Client: My starting design, a 64-residue minibinder, is: QDGFNAEELEEVLQALIARAKFVKRKIRSQEPGSEERRRSRRILRYAQQQFSEFEAEDVRRAAQ

Its target, the UPF0102 protein XYCOK13_14870 from Paenibacillaceae, is given as: MNSRRLGKKALGDAGERSAAAFLAARGYRLLEQNWRCRSGELDIIAEKGARLIFVEVRTRQSDRKGTAAESVDVRKQWKLRQLAQIYLQQSRRQEEQVQFDVLALMWNGSEWSIQHIEHAF

Modelled complex:
Amino acid sequence: MNSRRLGKKALGDAGERSAAAFLAARGYRLLEQNWRCRSGELDIIAEKGARLIFVEVRTRQSDRKGTAAESVDVRKQWKLRQLAQIYLQQSRRQEEQVQFDVLALMWNGSEWSIQHIEHAF
Amino acid sequence: QDGFNAEELEEVLQALIARAKFVKRKIRSQEPGSEERRRSRRILRYAQQQFSEFEAEDVRRAAQ
């Protein structure tokens, strides 16, 4: 299969796998991937040091100016914050310091380019 | 909708309240001036900010 035939779902799945590997290689301990509750899902939940880090994974196939890395929509930010609170309660991690990151991944047809935006919101 | 109904929003509200109460109790039991207490105070401040953002969004939704 050549790279022109990757669908949006296949690209997203591959991107999330690459994001998880990227974090693991940098010393993050991955706690959850695709954590779900009835209200929604969180892409990656990781820890490093004394911080619990919620990582939103964004993928794209073109070199569009700033779209994947520039911002997470304000409504999405709010939703992710609420989902994180549910996770904190269910996992009994209420005393953890929380951080929200973005991993922006660009597929150029043969490899991933990854930008890690710490404290993204 | 955005994936939250009234029951789910109530669940989030209770989680926010419970977290703030939990951290406040920890602060009261921690040694004044300790690094652990300073960390807990930062966490409480963050939790209070999250509550304010939840409240503000709830008001915006009610106005629509």

How does the design sit?

Consultant: Every structure and binding effect here comes from computer prediction, with nothing measured. Two binder helices lie against the target helix running through Trp78, Arg81, Gln82 and Gln85. The binder's Phe4 and Glu8 reach the target loop around Arg38 and Ser39, while its Arg19, Phe22 and Lys26 meet another around Glu95.

Client: The binder's Glu53 has a salt bridge to target Arg81 and a backbone hydrogen bond with Trp78. Tighter or looser after p.Glu53Asn?

Consultant: Looser, by prediction, with no reliable placement on the target. Asparagine is shorter and uncharged, so losing the salt bridge may be responsible.

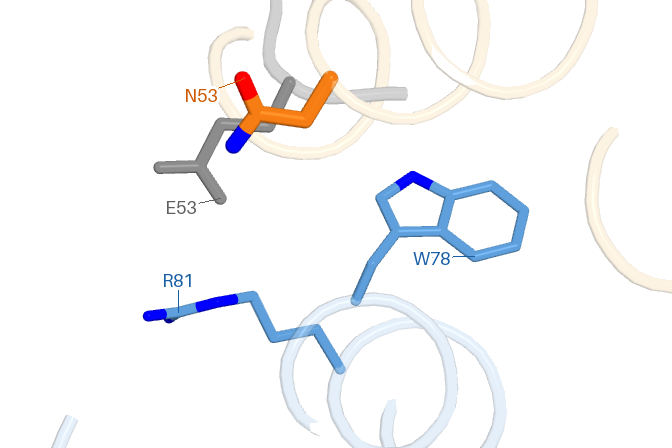
The p.Glu53Asn mutation beside target Trp78 and Arg81, with the old side chain gray, the new one orange and target residues blue. Here and below, any dashes link polar atoms that lie close in one sampled model; the description keeps to bonds found in a majority of the models.

Client: Binder Leu16 rests on target Gln85. Binder Arg19 lies against target Leu88 and Gln94 and hydrogen-bonds to the backbone of Gln94 and Glu96. Would p.Leu16Ser with p.Arg19Leu hurt?

Consultant: Yes, it's predicted to hurt badly, leaving the binding mode uncertain. Leucine's side chain cannot make arginine's hydrogen bonds, and serine covers less surface. Either could matter.

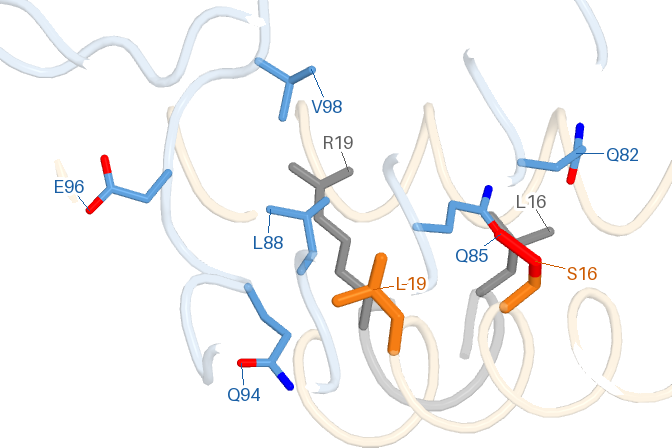
The p.Leu16Ser and p.Arg19Leu mutations near target Gln82, Gln85, Leu88, Gln94 and Glu96.

Client: What do p.Asp2His, p.Glu11Ala, p.Glu53Thr and p.Phe54Thr do together? Binder Asp2 grazes target Trp78 and Lys79, Glu11 grazes target Arg38, Glu53 holds target Arg81 and Trp78, and Phe54 packs against target Trp78 and Gln82.

Consultant: They weaken predicted binding, and no convincing complex emerges. Losing both an aromatic ring and a charge beside the target helix is a plausible cause.

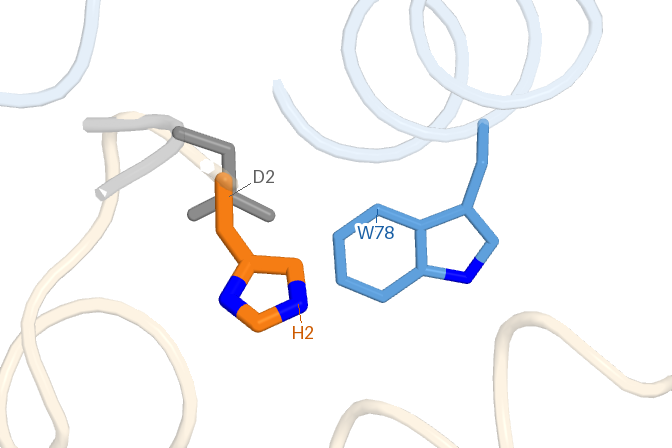
The p.Asp2His mutation near target Trp78, overlaid on the earlier design's pose.

Client: Which way does p.Leu16His alone shift affinity? That leucine touches target Gln85.

Consultant: Upward, and the predicted rise is large. Histidine keeps the Gln85 contact and hydrogen-bonds to target Gln82, so a polar ring seems to suit these two amides. Binder Glu7 and Glu11 also gain contacts with target Arg38. Some second-helix contacts go, including Glu53's salt bridge, which suggests that bridge is dispensable here. This becomes the best design so far.

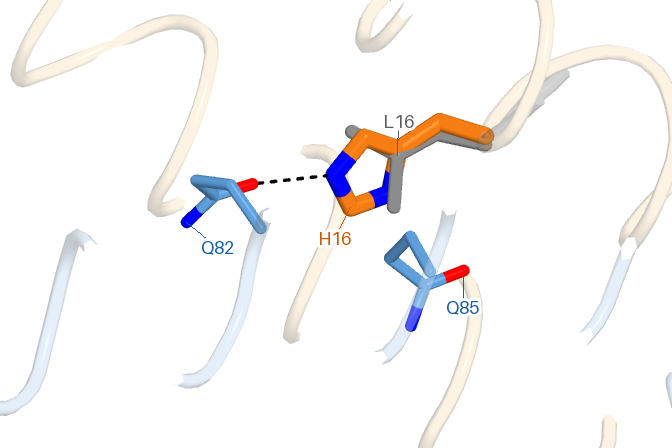
The p.Leu16His mutation beside target Gln82 and Gln85.

Client: Binder Glu8 now rests on target Ser39. What is the net effect of adding p.Glu8Gln?

Consultant: No net effect is predicted, so it isn't kept. Glutamine retains that contact and hydrogen-bonds to the backbone of target Arg38. The charge appears optional.

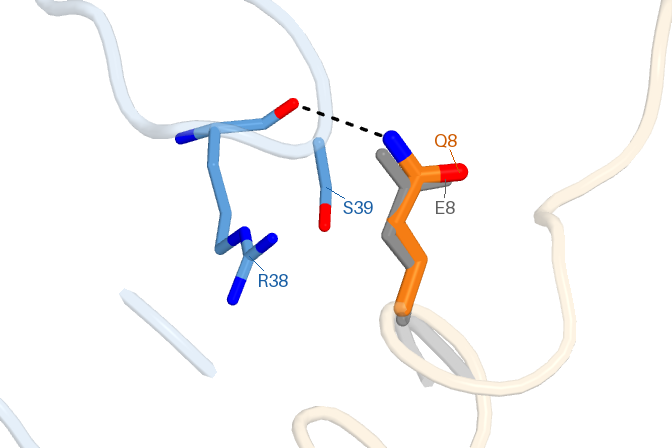
The p.Glu8Gln mutation beside target Arg38 and Ser39.

Client: Binder Ile43 leans on target Glu95. Tighter or looser after p.Ile43Val?

Consultant: Neither, really, in the model. Valine touches target Glu95 and Gln97, so a smaller branched side chain seems sufficient. Isoleucine stays.

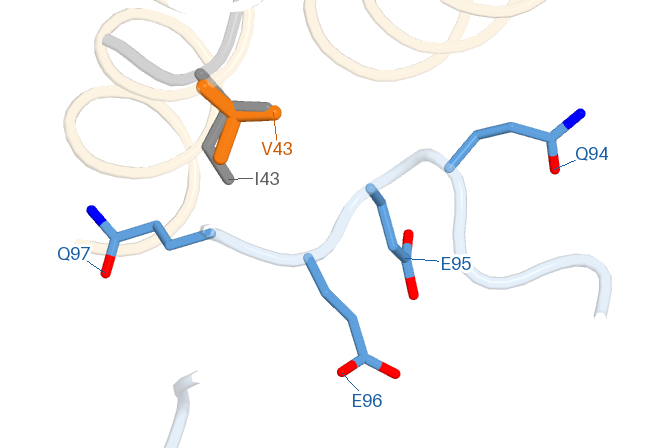
The p.Ile43Val mutation near target Gln94, Glu95, Glu96 and Gln97.

Client: Would p.Glu7Asp, p.Glu11Pro, p.Ala15Val and p.Lys26Arg together hurt? Binder Glu7 and Glu11 pair with target Arg38, and Glu11 also touches Ile86. Binder Ala15 sits against target Gln85 and Gln89, and Lys26 pairs with target Glu95.

Consultant: Yes, a severe loss is predicted, with no dependable docking. Proline may distort the first helix and valine may crowd alanine's spot, though neither is tested alone.

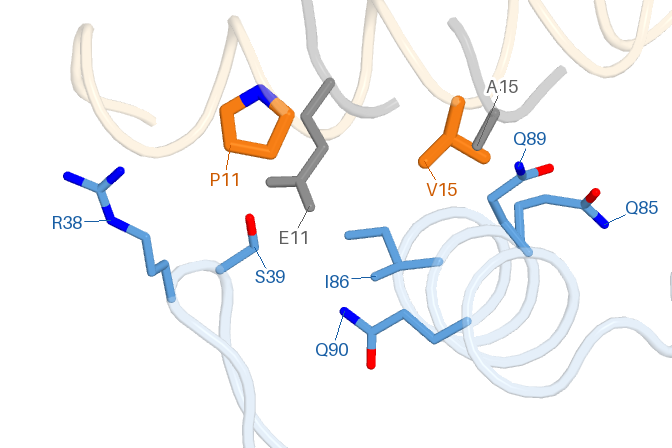
The p.Ala15Val and p.Glu11Pro mutations near target Arg38, Gln85, Ile86 and Gln89.

Client: What does combining p.Gln14Arg, p.His16Leu, p.Asp58Thr and p.Val59Thr do? Binder His16 contacts target Gln82 and Gln85, Gln14 brushes target Gln89, and the other two have no lasting contact.

Consultant: It weakens modelled binding. Leucine still touches target Gln85 but loses the Gln82 hydrogen bond, and the other new residues make no stable contact. Binder Glu7 stops packing on target Arg38, and binder Gln50 loses a hydrogen bond to target Gln85. Undoing the histidine is the likeliest cause, given its earlier effect alone.

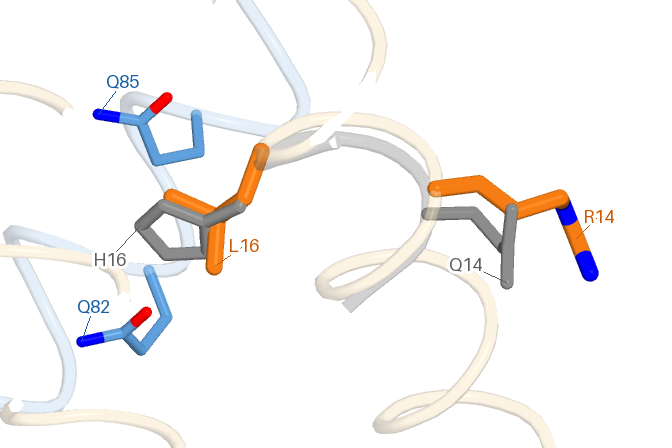
The p.His16Leu and p.Gln14Arg mutations, with target Gln82 and Gln85.

Client: Binder Phe4 nestles among target Ser39, Trp78, Lys79, Gln82 and Leu83. Binder Glu11 meets target Arg38 and Ile86, while Phe54 and Glu57 flank target Trp78, with Phe54 also on Gln82. Where does affinity go with p.Phe4Gln, p.Glu11Gln, p.Phe54Tyr and p.Glu57Arg?

Consultant: Downward, steeply, by prediction, and the complex is poorly defined. Polar glutamine probably replaces Phe4's ring badly, but the other mutations may contribute.

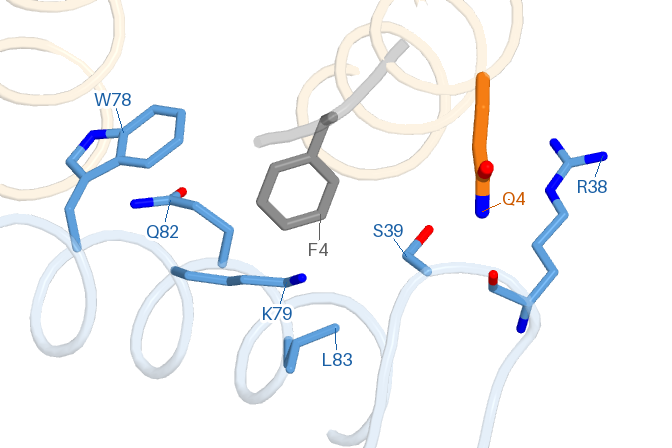
The p.Phe4Gln mutation among target Ser39, Trp78, Lys79, Gln82 and Leu83, overlaid on the earlier pose.

Client: What is the net effect of p.Leu9Ile, p.His16Tyr, p.Ala18Leu and p.Arg19Lys? Binder Leu9 and Ala18 skim target Trp78 and Gln89 respectively. His16 bonds to target Gln82, and Arg19 to the target backbone at Gln94 and Glu96.

Consultant: A large predicted loss, without a trustworthy arrangement. Lysine keeps the charge but lacks arginine's forked hydrogen-bonding tip, and tyrosine may be too long to stand in for histidine.

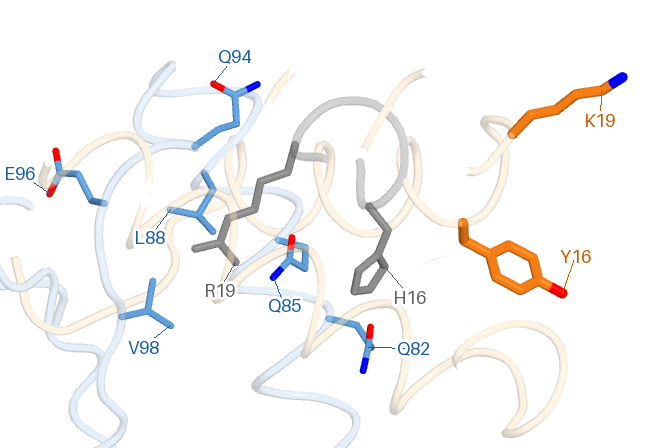
The p.Arg19Lys and p.His16Tyr mutations near target Gln82, Gln85, Gln94 and Glu96, overlaid on the earlier pose.

Client: Tighter or looser after p.Glu7Leu, p.Val12Ala, p.Arg19Val and p.Phe54Leu? Binder Glu7 pairs with target Arg38, Val12 covers target Gln82 and Ile86, Arg19 grips the target's Gln94 loop, and Phe54 meets target Trp78 and Gln82.

Consultant: Much looser, the prediction says, with no clear fit. Polar links and packing surface are stripped together, so no single cause stands out.

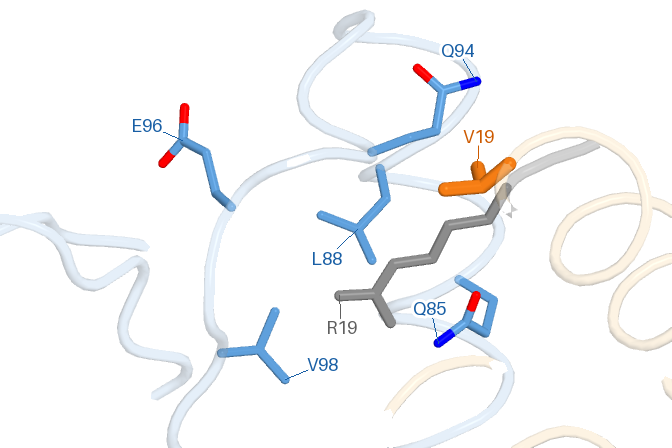
The p.Arg19Val mutation near target Leu88, Gln94 and Glu96, overlaid on the earlier pose.

Client: Would p.Ala18Ile, p.Val23Phe, p.Lys26Leu and p.Arg60Lys hurt? Binder Lys26 has its salt bridge to target Glu95. Ala18 brushes target Gln89, Val23 brushes target Gln94 and Glu95, and Arg60 has no regular partner.

Consultant: Yes, they're expected to hurt greatly, and the binder's position becomes doubtful. Removing a positive charge and adding greasy bulk probably suits this acidic loop poorly.

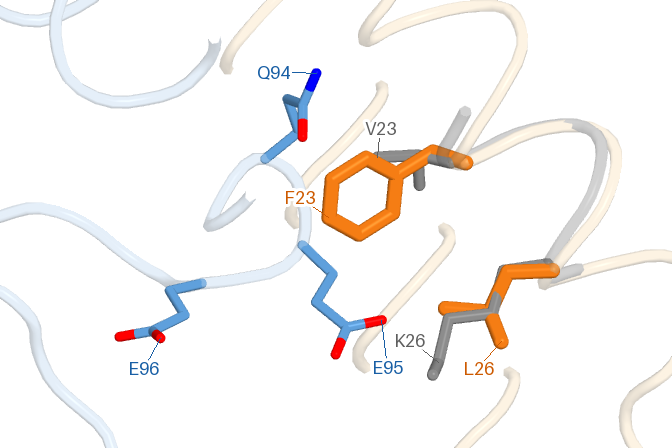
The p.Val23Phe and p.Lys26Leu mutations near target Gln94, Glu95 and Glu96, overlaid on the earlier pose.

Client: What does p.Phe4Tyr with p.Arg19Glu do? Binder Phe4 fills the spot between target Ser39, Trp78 and Leu83, and Arg19 bonds to the target backbone at Gln94 and Glu96.

Consultant: It sharply weakens predicted binding, with no credible docking. Glutamate cannot donate those hydrogen bonds and may be repelled by the acidic loop. Tyrosine's hydroxyl might also fit badly, but this pair cannot establish that.

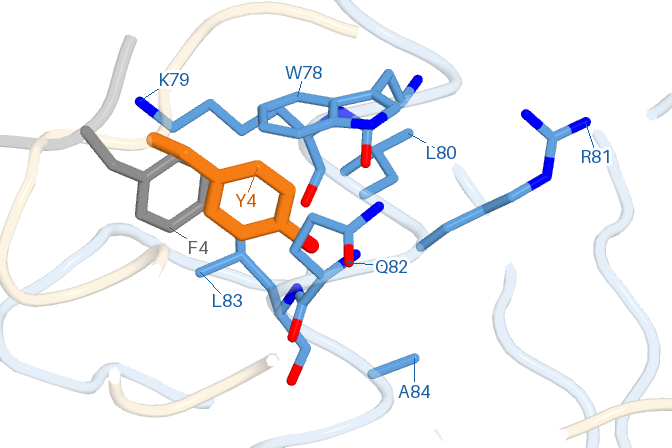
The p.Phe4Tyr mutation near target Trp78, Lys79, Gln82 and Leu83, overlaid on the earlier pose.

Client: Binder Val12 packs against target Gln82 and Ile86, and binder Gln50 hydrogen-bonds to target Gln85. Which way do p.Val12Ile and p.Gln50Glu move affinity?

Consultant: Upward; predicted affinity rises. Isoleucine meets the same partners with an extra carbon, while glutamate trades the hydrogen bond for a salt bridge to target Arg81. Fuller packing, charge pairing or both could explain it. Both mutations enter the best design so far.

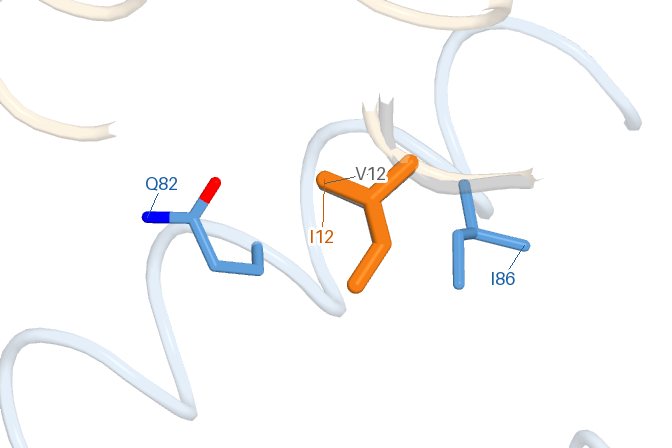
The p.Val12Ile mutation beside target Gln82 and Ile86.

Client: What is the net effect of p.Ala15Gly with p.Arg19Ser? Binder Ala15 touches target Gln85 and Gln89, and Arg19 still spans target Leu88, Gln94 and Glu96.

Consultant: A heavy predicted loss, with no settled binding mode. Serine is probably too short to reach the loop, and glycine tends to loosen helices.

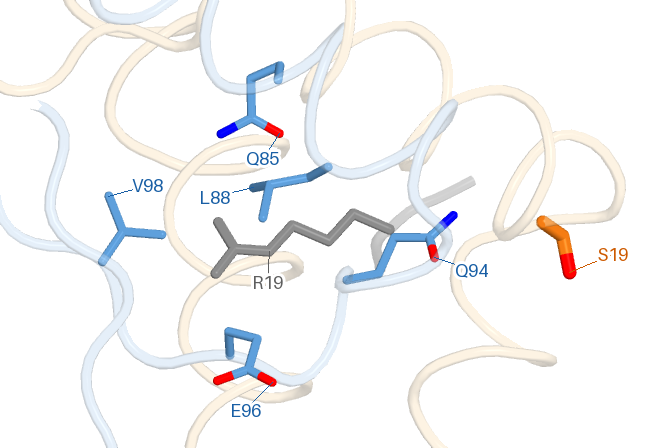
The p.Arg19Ser mutation near target Leu88, Gln94 and Glu96, overlaid on the earlier pose.

Client: Binder Ile43 still rests on target Glu95. Tighter or looser with p.Ile43Val in this background?

Consultant: Neither; computed binding holds steady. Valine touches target Glu95 and Glu96, and binder Glu50 adds packing against target Arg81. The position again seems tolerant, and isoleucine remains.

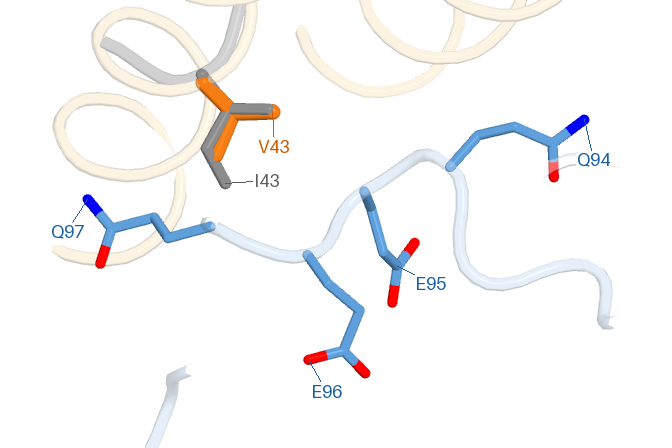
The p.Ile43Val mutation beside target Glu95, Glu96 and Gln97.

Client: Binder Glu57 lies against target Trp78. Would p.Glu57Met hurt?

Consultant: No, no real effect is predicted. Methionine also packs on that ring, though binder Arg61 loses its contact there. A long side chain may suffice, charged or not. The mutation isn't retained.

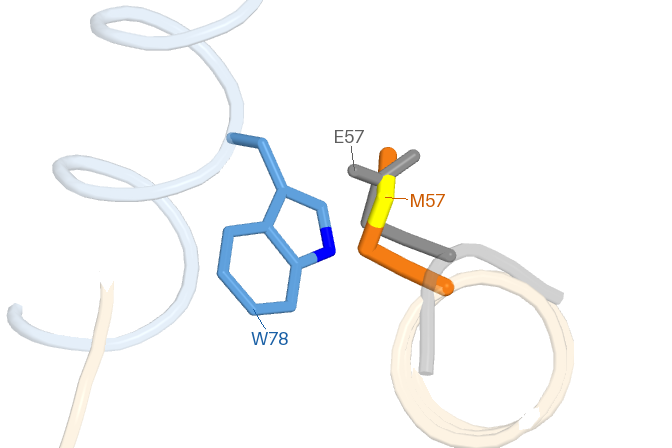
The p.Glu57Met mutation beside target Trp78.

Client: What does p.Glu50Trp with p.Arg61Ile do? Binder Glu50 pairs with target Arg81, and Arg61 touches target Trp78.

Consultant: It weakens predicted binding. The new tryptophan spreads over target Arg81, Ala84, Val98 and Phe100, and binder Ala15 and Ile43 gain contacts. However, the salt bridge goes, Ile61 makes no lasting contact, and binder Glu11 leaves target Ile86. The added packing apparently doesn't repay those losses.

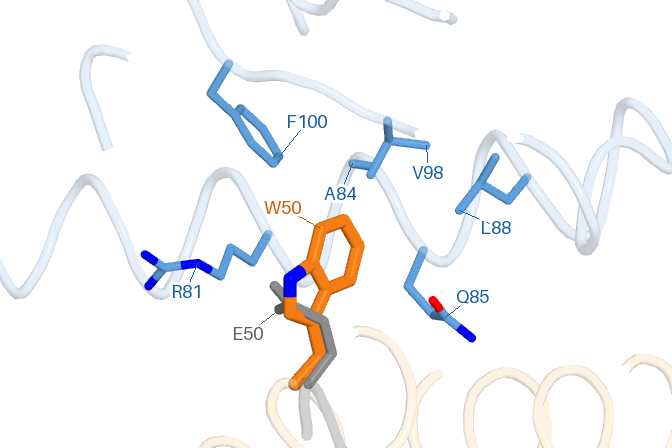
The p.Glu50Trp mutation near target Arg81, Ala84, Val98 and Phe100.

Client: Which way does affinity shift with p.Gln1Asp, p.Glu8Gln, p.Ser40Leu and p.Asp58Met? Binder Gln1 grazes target Arg75, Glu8 rests on target Ser39, and Ser40 and Asp58 have no consistent partners.

Consultant: Upward, by prediction, and all are kept. Binder Leu40 now packs on target Glu95, and Met58 on target Trp78. Gln8 adds its hydrogen bond to the backbone of target Arg38, while Asp1 only brushes target Lys79. Binder Arg39 switches its hydrogen bond from the target backbone at Ala50 to Glu95, and Ile43 gains target Gln97. Since p.Glu8Gln alone looked neutral earlier, the new nonpolar contacts are plausible contributors, though neither is isolated.

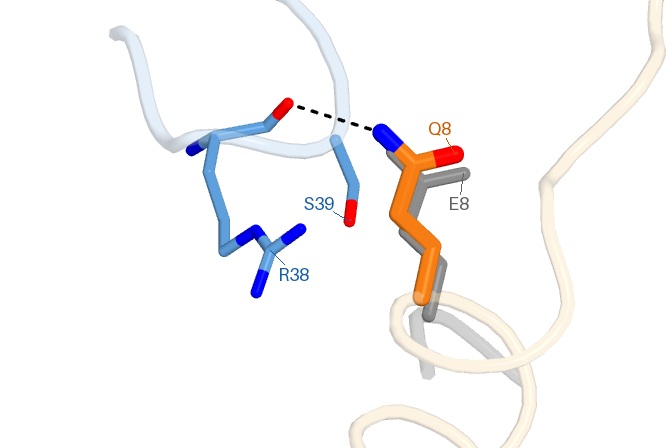
The p.Glu8Gln mutation near target Arg38 and Ser39.

Client: Which design comes out best overall?

Consultant: That last mutant, which carries p.Gln1Asp, p.Glu8Gln, p.Val12Ile, p.Leu16His, p.Ser40Leu, p.Gln50Glu and p.Asp58Met. It is predicted to bind far better than the start, with a confidently modelled interface. Its sequence is: DDGFNAEQLEEILQAHIARAKFVKRKIRSQEPGSEERRRLRRILRYAQQEFSEFEAEMVRRAAQ

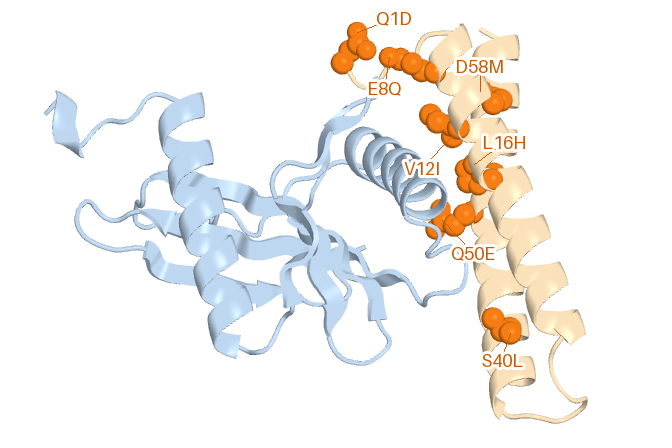
The final complex, with the target pale blue, the binder pale orange and side chains that differ from the start as orange spheres.

Client: So what does this target want from a binder?

Consultant: Along the target helix, the predictions favor histidine at binder position 16, hydrogen-bonding to target Gln82. That is the clearest single gain. Around it they favor phenylalanine at binder positions 4 and 54, a branched hydrophobe at 12, alanine at 15 and glutamate at 50 opposite target Arg81, although the evidence for these comes from combined mutations.

At the target's acidic loop, they favor binder Arg19 for backbone hydrogen bonds and Lys26 for pairing with target Glu95. Every mutant replacing either has much weaker predicted binding, though each carries other changes. Leucine at binder position 40 and methionine at 58 may add useful packing, while positions 8, 43 and 57 tolerate the substitutions tried.

The predictions argue against shrinking the aromatic contacts, putting proline or glycine in the first helix, or giving up well-placed charges and hydrogen bonds for hydrophobic bulk.